User: How can a small binder grip a surface where greasy and aromatic side chains sit among acidic groups and exposed backbone? My target is a transcobalamin-1-like protein from Gadus, and the binder has 65 residues.

Target: MSRARARHVRDAFELDTDMCPRSRHIRVPLELDADMYGGQLPFNLVVVNNQPNSKPMMYSAHAPPGGVLIGAMTKLAKATNSHFSFTSSKNVDYGAFLVSVNGLSGNDQDRTYWELLIKGANKVLITADVGISCYIPQANETVILNYTKW

Starting binder: PRYRRFRAREGVSLPEGFLRQYIPARAARNWRFDARTQTIYADPDSPTFRDIARAARRNGFEQID

The two are predicted to dock like this:
């Protein structure tokens, strides 16, 4: 049975139960890509925290085709000696947003949050415009977790 | 009113910056969030309204007008 999409049925106000909207800059990996990488697509994860004397932390991450970013981050955090950690919102009834990375939390006092950016092959930075529960990494792209102010 | 309001359901309280994970920074002028009242104000005529409403509902906010 095909999924109903609000776009072809109703206007933008009547949102359906689609919990993971498609990012306009994201492609679903093809089956051929999975064969090339043995069922796990490699991508780069970079943490930029903008604190004095800090430098970007770079990690090699993996997701199966169609796998979401939070799954890849969870696997990375559990890997021996990765030194990567994160927390997300804990409300069991709702989606997850990224609260902290490597012990640094976004907060209202400092007006900070973790921004989700994608750098593709053309090196242009774009906003993922979906959350970590919905973003599907593409092979060899760079996902940037950027601690920034508003 | 030019804006539509989304209010946190009972038991939901999120930090002021949470919407910025879902909505590109250049679209921030299309919404406001009052953390004290846990209310999102969004412009229904903006091209980002659908995305704001979806992010609000996913995080336990409901449209009240």

Advisor: It has to cover the nonpolar patches while giving the polar groups hydrogen-bond partners. At the start, the binder's first helix lies against the target's Phe97, Leu98, Tyr113 and Trp150, and its second helix reaches target Met19 and Pro21. Every structure and outcome here is a computed prediction, not a laboratory measurement.

User: Call the best design so far the baseline. What does changing binder phenylalanine 18 to glutamine do?

Advisor: Predicted binding is stronger, and this design becomes the baseline. Both side chains rest against target Phe97 from the first helix, while binder Arg54 loses its contact with target Pro21. The position evidently does not need an aromatic ring, though the contacts do not explain the gain.

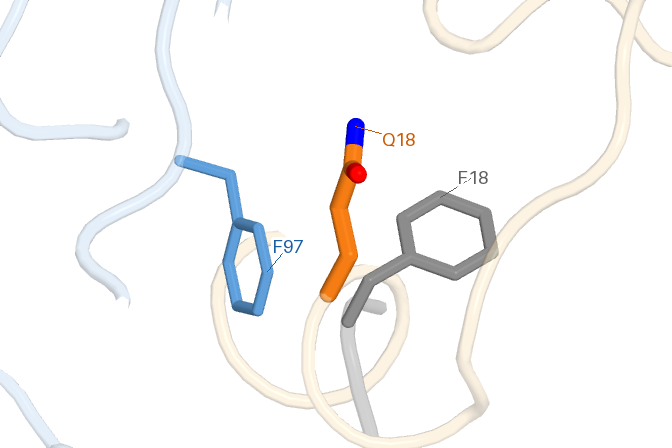
Phenylalanine 18 to glutamine beside target Phe97, with the old side chain gray, the new one orange and target residues blue. Each close-up shows one of several predicted models, with close polar atoms joined by dashes; the text follows the consensus of the predictions, so the two can differ.

User: What about glycine 17 to lysine with glutamine 21 to isoleucine?

Advisor: That gives a large predicted loss, with no reliable placement of the binder. In the baseline, binder Gly17 hydrogen-bonds through its backbone to target Asp108, and binder Gln21 bonds to the backbone of target Leu98 and Trp114. Isoleucine's side chain cannot make such bonds, a plausible cost, but either edit could be responsible.

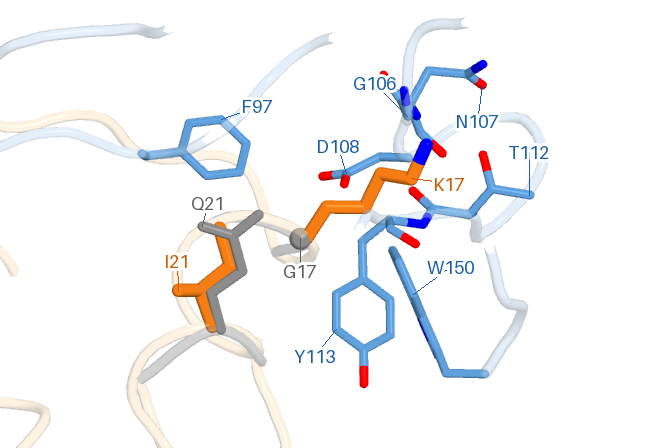
Glutamine 21 to isoleucine and glycine 17 to lysine, overlaid on the baseline pose near target Phe97, Asp108 and Tyr113.

User: And alanine 25 to glycine with arginine 26 to alanine, in the loop after the first helix?

Advisor: Predicted binding is about the same, so the baseline stays. Binder Gly25 only grazes target Thr127, where alanine packs, and the salt bridge from binder Arg26 to target Asp129 disappears. Removing that arginine also relieves a close approach to the positive target Arg24, so the effects may cancel.

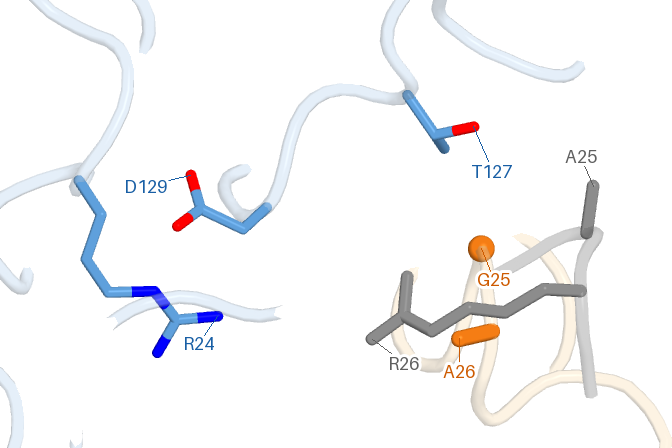
Alanine 25 to glycine and arginine 26 to alanine, with target Arg24, Thr127 and Asp129.

User: How does glycine 17 to histidine fare alongside glycine 60 to tryptophan?

Advisor: Predicted binding is much weaker. Binder His17 gains contacts around target Asp108 and Trp150, and binder Trp60 meets target Met19 and Tyr94. However, the binder shifts, and its Gln21 loses the bond to target Trp114. The added contacts may come at the expense of the existing fit.

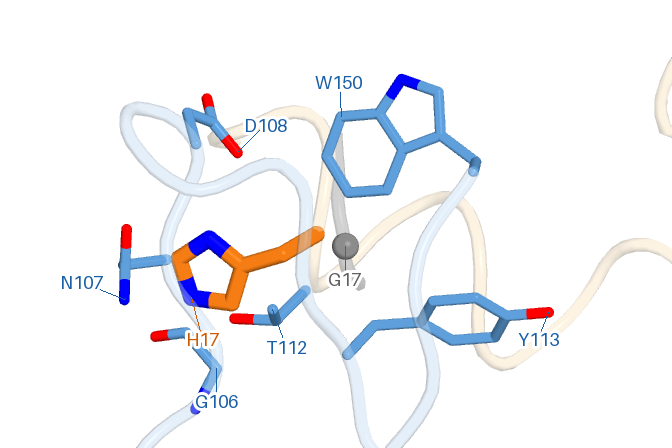
Glycine 17 to histidine among target Asn107, Asp108, Tyr113 and Trp150.

User: Suppose the edits are leucine 14 to valine, glutamate 16 to glycine, glutamine 18 to arginine and arginine 57 to glutamate.

Advisor: The predicted loss is large, and the binding arrangement becomes uncertain. In the baseline, binder Glu16 both packs against and hydrogen-bonds to target Trp150. Glycine removes that side chain and could loosen the first helix, but its effect cannot be separated from the other edits.

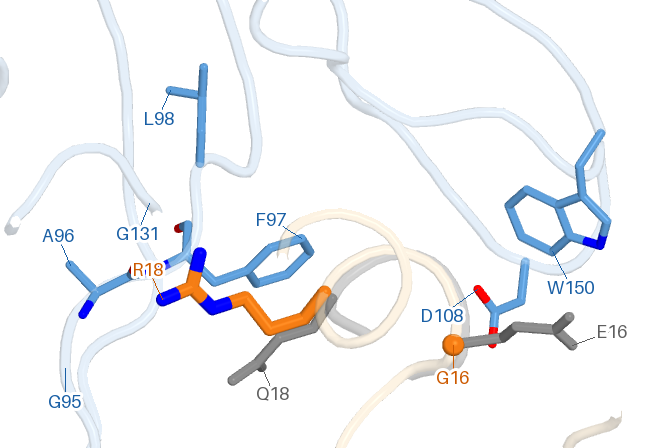
Glutamine 18 to arginine and glutamate 16 to glycine, overlaid on the baseline pose near target Phe97, Asp108 and Trp150.

User: What of glycine 17 to glutamate, proline 24 to arginine, arginine 26 to glutamate and glycine 60 to arginine?

Advisor: Binding is predicted to be far weaker, with no dependable pose. The baseline puts binder positions 17 and 26 next to target Asp108 and Asp129, respectively. Glutamates there would face like charges, so repulsion is a reasonable guess at part of the loss.

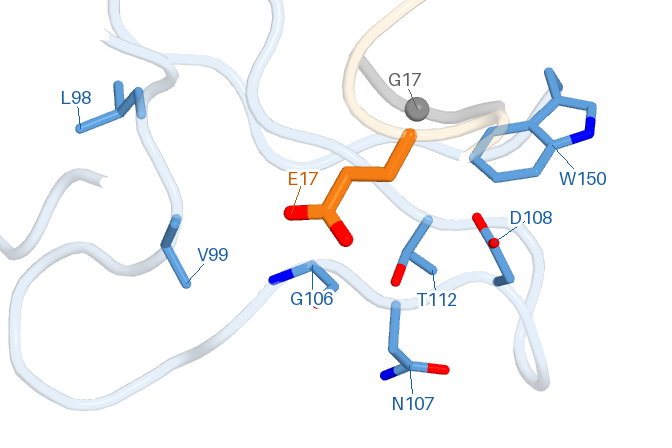
Glycine 17 to glutamate near target Val99, Asp108 and Trp150.

User: Take glycine 17 to lysine, glutamine 18 to methionine, alanine 25 to threonine and arginine 58 to methionine.

Advisor: Together they bring a large predicted loss. In the baseline, these binder positions touch target Asp108, Phe97, Thr127 and Pro21, respectively. The new design has no trustworthy placement, so its contacts cannot show which edit matters.

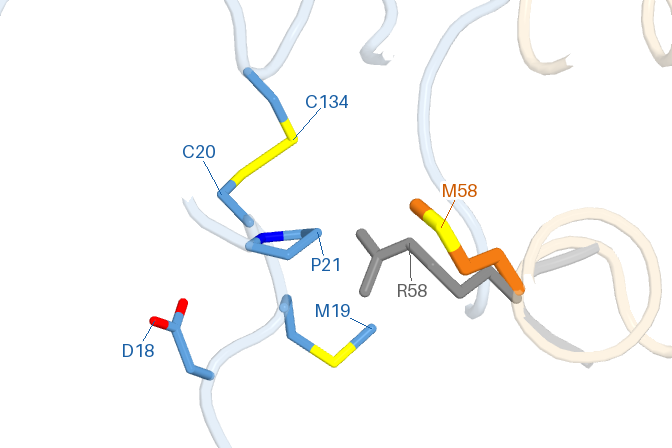
Arginine 58 to methionine, overlaid on the baseline pose near target Met19, Cys20 and Pro21.

User: What happens with arginine 9 to histidine and glutamine 21 to glutamate?

Advisor: Predicted binding is much weaker, and no clear pose emerges. Binder Arg9 only brushes target Tyr94 in the baseline, which makes position 21 the likelier cause. Glutamate keeps glutamine's shape but adds a charge and cannot donate a hydrogen bond, probably a poor match for the target backbone at Leu98 and Trp114.

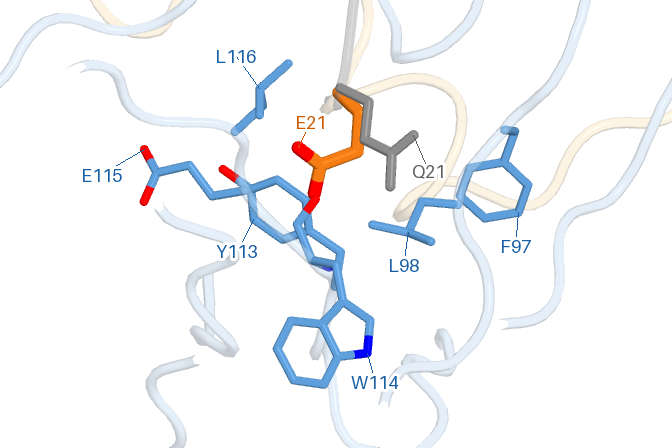
Glutamine 21 to glutamate, overlaid on the baseline pose near target Leu98, Trp114 and Glu115.

User: And glutamine 21 to tryptophan with asparagine 59 to tryptophan?

Advisor: This is another large predicted loss, without a reliable pose. Binder Asn59, in the second helix, hardly reaches target Tyr94 in the baseline, whereas binder Gln21 is closely engaged. Like isoleucine and glutamate, tryptophan lacks glutamine's amide, which may be the shared problem, although each comes with a second edit.

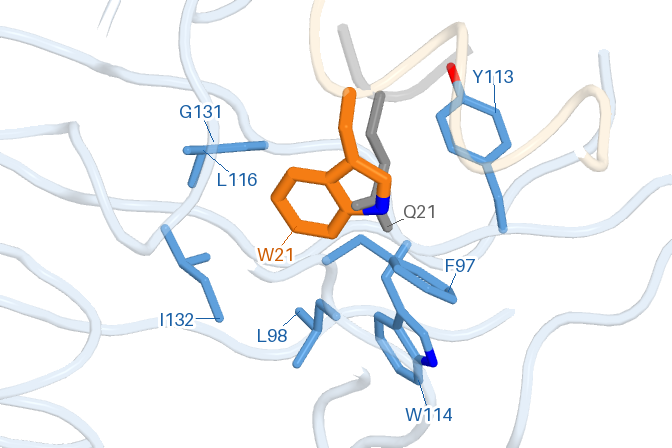
Glutamine 21 to tryptophan among target Phe97, Leu98, Tyr113 and Trp114.

User: How about glycine 17 to tryptophan with asparagine 59 to leucine?

Advisor: Predicted binding is much stronger, and both edits enter the baseline. Binder Trp17 keeps the backbone bond to target Asp108 and spreads over target Phe97, Leu98, Val99, Gly106, Asn107, Tyr113 and Trp150. The pose shifts, and binder Tyr22 trades its bond to target Ala96 for packing against target Phe97. Binder Leu59 makes only glancing contact, so the likelier source of the gain is the indole filling space that glycine leaves empty.

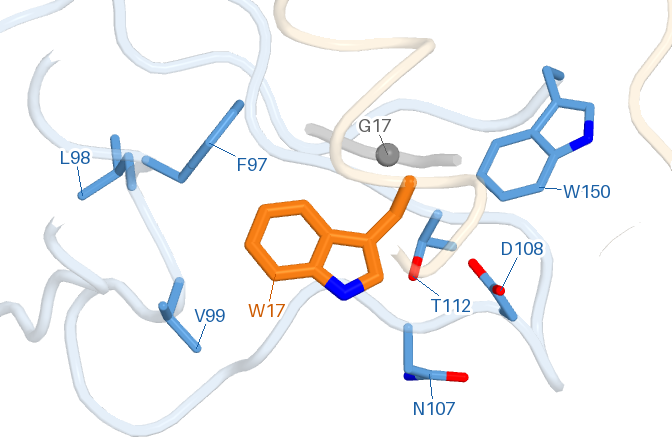
Glycine 17 to tryptophan among target Phe97, Leu98, Val99, Asn107 and Trp150.

User: What follows from glutamate 16 to arginine and arginine 58 to phenylalanine?

Advisor: A large predicted loss follows, leaving the binder's position unresolved. Binder Arg58 only skims target Pro21 and Tyr94 in the baseline, while binder Glu16 hydrogen-bonds to target Trp150. Arginine's side chain cannot accept that bond, which may contribute.

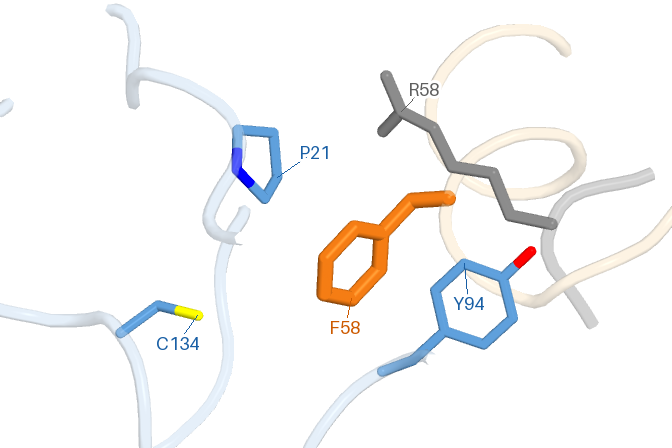
Arginine 58 to phenylalanine near target Pro21, Tyr94 and Cys134.

User: What does tyrosine 22 to methionine do alone?

Advisor: Predicted binding is essentially unchanged, and the baseline keeps tyrosine. This first-helix position switches its packing from target Phe97 to target Tyr94, while binder Leu59 settles against Phe97. It looks like an even exchange of nonpolar contacts.

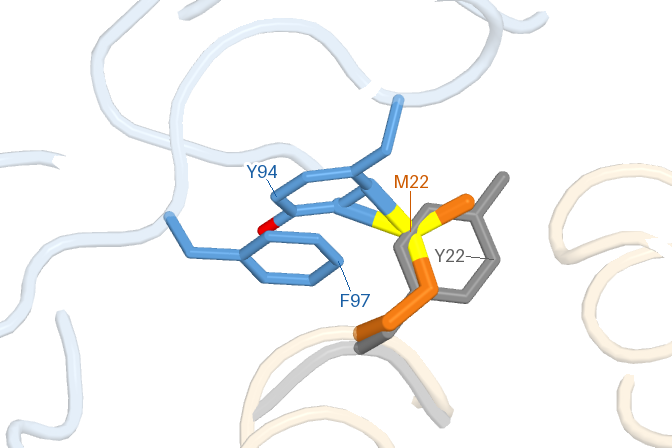
Tyrosine 22 to methionine beside target Tyr94 and Phe97.

User: Consider serine 13 to arginine, proline 15 to serine, tryptophan 17 to serine and glutamine 18 to glutamate.

Advisor: That design has far weaker predicted binding. Binder Ser17 lacks tryptophan's reach to target Phe97, Leu98 and Val99, the pose moves, and binder Gln21 loses its bond to target Trp114. Binder Glu18 gains a hydrogen bond to target Ser89 but puts a charge against Phe97. Both the lost packing and the new charge could hurt.

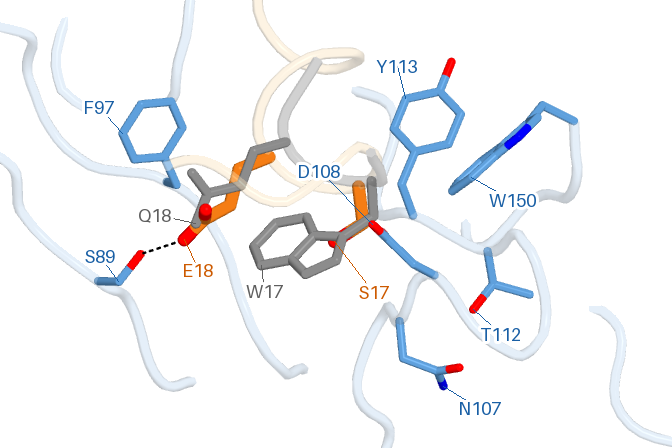
Tryptophan 17 to serine and glutamine 18 to glutamate, with target Ser89, Phe97, Asp108 and Trp150.

User: And tryptophan 17 to glycine by itself?

Advisor: Predicted binding is weaker. The backbone bond to target Asp108 survives, but the side-chain packing vanishes and the binder shifts. Because binder Leu59 remains, this design isolates a contribution from the tryptophan, which stays in the baseline.

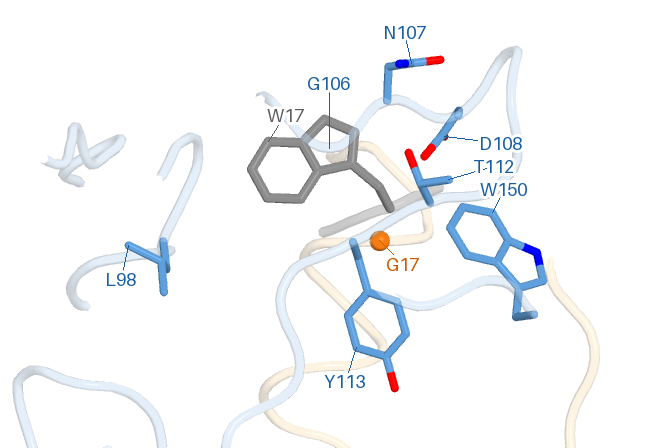
Tryptophan 17 to glycine near target Leu98, Asn107, Asp108 and Trp150.

User: What about leucine 14 to histidine, proline 15 to serine, tyrosine 22 to methionine and alanine 25 to serine?

Advisor: They give a predicted gain, and all four join the baseline. Binder Ser25 hydrogen-bonds to target Glu115 and Thr127, where alanine offers only packing against Thr127. Binder Met22 lies against target Phe97 and Gly131, while binder His14 and Ser15 make only faint contact. Elsewhere, binder Val12 picks up target Tyr94 and binder Leu59 picks up target Phe97. The hydroxyl at position 25 seems well suited to its polar neighbors, but no single edit can take the credit.

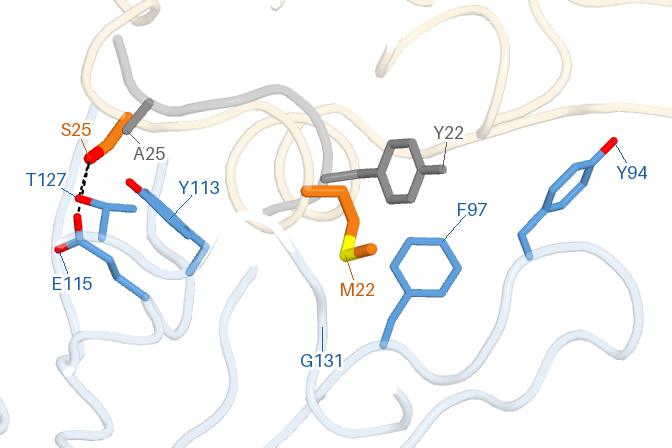
Tyrosine 22 to methionine and alanine 25 to serine, with target Phe97, Glu115, Thr127 and Gly131.

User: How does tryptophan 17 to phenylalanine compare?

Advisor: The result is a large predicted loss. Binder Phe17 still touches target Val99, Asn107 and Trp150, but it misses target Phe97 and Leu98, and binder Ser25 loses its bond to target Thr127. Aromatic character alone seems insufficient, and the indole's particular shape and reach probably matter.

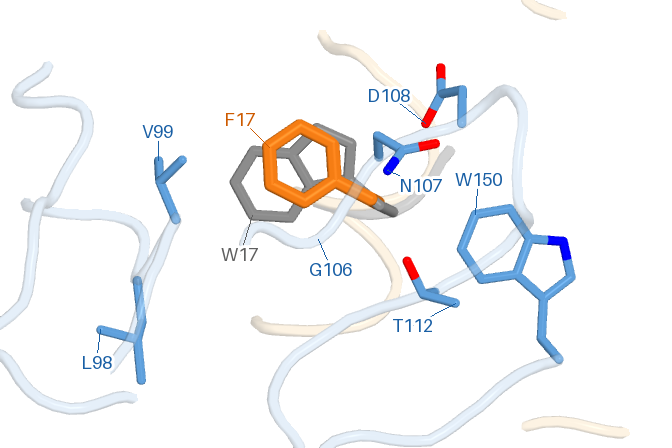
Tryptophan 17 to phenylalanine among target Leu98, Val99, Asn107 and Trp150.

User: What of glutamate 16 to aspartate with leucine 59 to phenylalanine?

Advisor: Binding is predicted to be weaker. Binder Asp16 keeps its backbone bond to target Asp108 and still touches target Trp150, but no longer hydrogen-bonds to it, perhaps because it is shorter. Binder Phe59 adds contact with target Tyr94, while binder Met22 leaves target Gly131. Either edit could carry the cost.

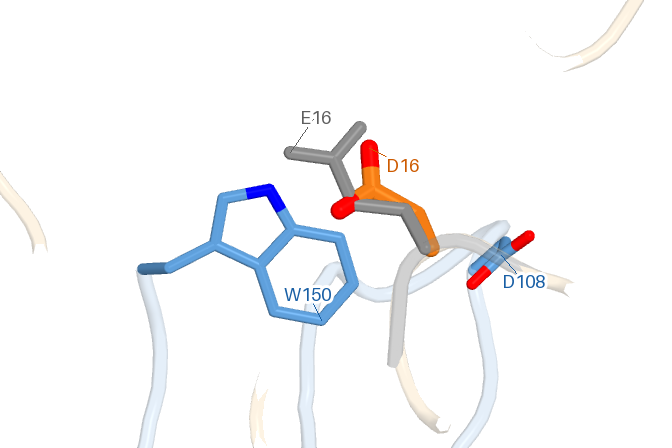
Glutamate 16 to aspartate beside target Asp108 and Trp150.

User: And valine 12 to methionine, serine 15 to asparagine, methionine 22 to isoleucine and leucine 59 to phenylalanine?

Advisor: This design shows a predicted loss. Binder Met12 gives up valine's contact with target Tyr94, binder Ile22 misses target Gly131, and binder Trp17 no longer reaches target Leu98. Binder Phe59 gains Tyr94, apparently without making up for those scattered losses.

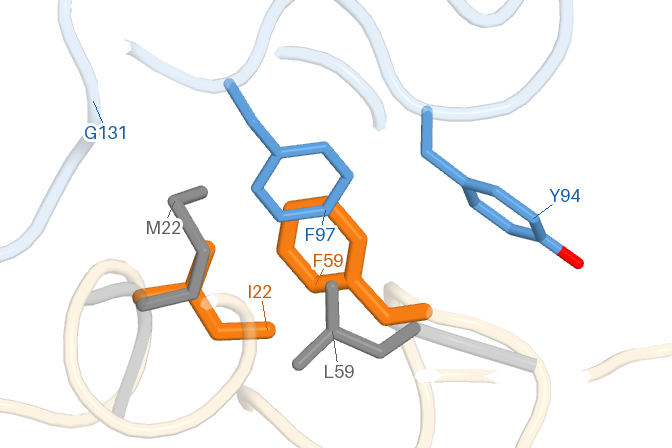
Leucine 59 to phenylalanine and methionine 22 to isoleucine, with target Tyr94, Phe97 and Gly131.

User: What does glutamine 18 to glutamate do on its own?

Advisor: Predicted binding is far weaker, and the binder cannot be placed with confidence. In the baseline, binder Gln18 lies against target Phe97. Glutamate is nearly the same shape, so the likely penalty is drawing a negative charge out of water and against an aromatic ring.

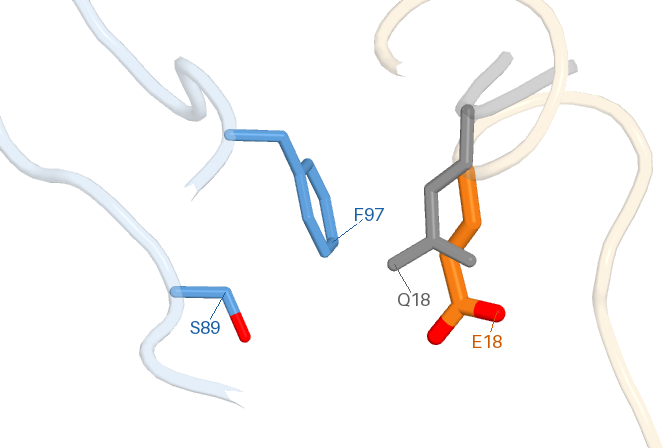
Glutamine 18 to glutamate near target Ser89 and Phe97.

User: Which design is best overall?

Advisor: It is the baseline carrying His14, Ser15, Trp17, Gln18, Met22, Ser25 and Leu59. Its predicted binding is much stronger than the starting binder's, and its interface is modelled with confidence.

Best design: PRYRRFRAREGVSHSEWQLRQMIPSRAARNWRFDARTQTIYADPDSPTFRDIARAARRLGFEQID

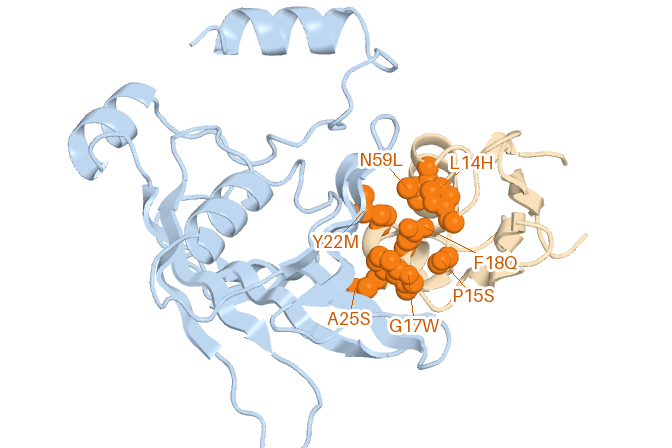
The whole final complex, with the target pale blue, the binder pale orange and side chains that differ from the start as orange spheres.

User: So what does this target want from a binder?

Advisor: The predictions favor an interface carried by the binder's first helix. The clearest preferences, each supported by single edits, are tryptophan at position 17, spanning target Phe97, Leu98, Val99 and Trp150, and neutral glutamine at 18, beside target Phe97.

Combined edits suggest keeping binder Glu16 to hydrogen-bond with target Trp150, and binder Gln21 to pair with the target backbone at Leu98 and Trp114. Around that core, binder position 22 accepts tyrosine or methionine, serine at 25 offers a hydroxyl to target Glu115 and Thr127, and leucine at 59 helps cover target Phe97.

The predictions disfavor phenylalanine or glycine in place of binder Trp17, and glutamate at 18. Less directly, they argue against a charge at 17, replacing the amide at 21, and shortening or reversing the charge of the side chain at 16. They favor added bulk where it fits the target's shape and preserves the hydrogen bonds made by binder Glu16 and Gln21.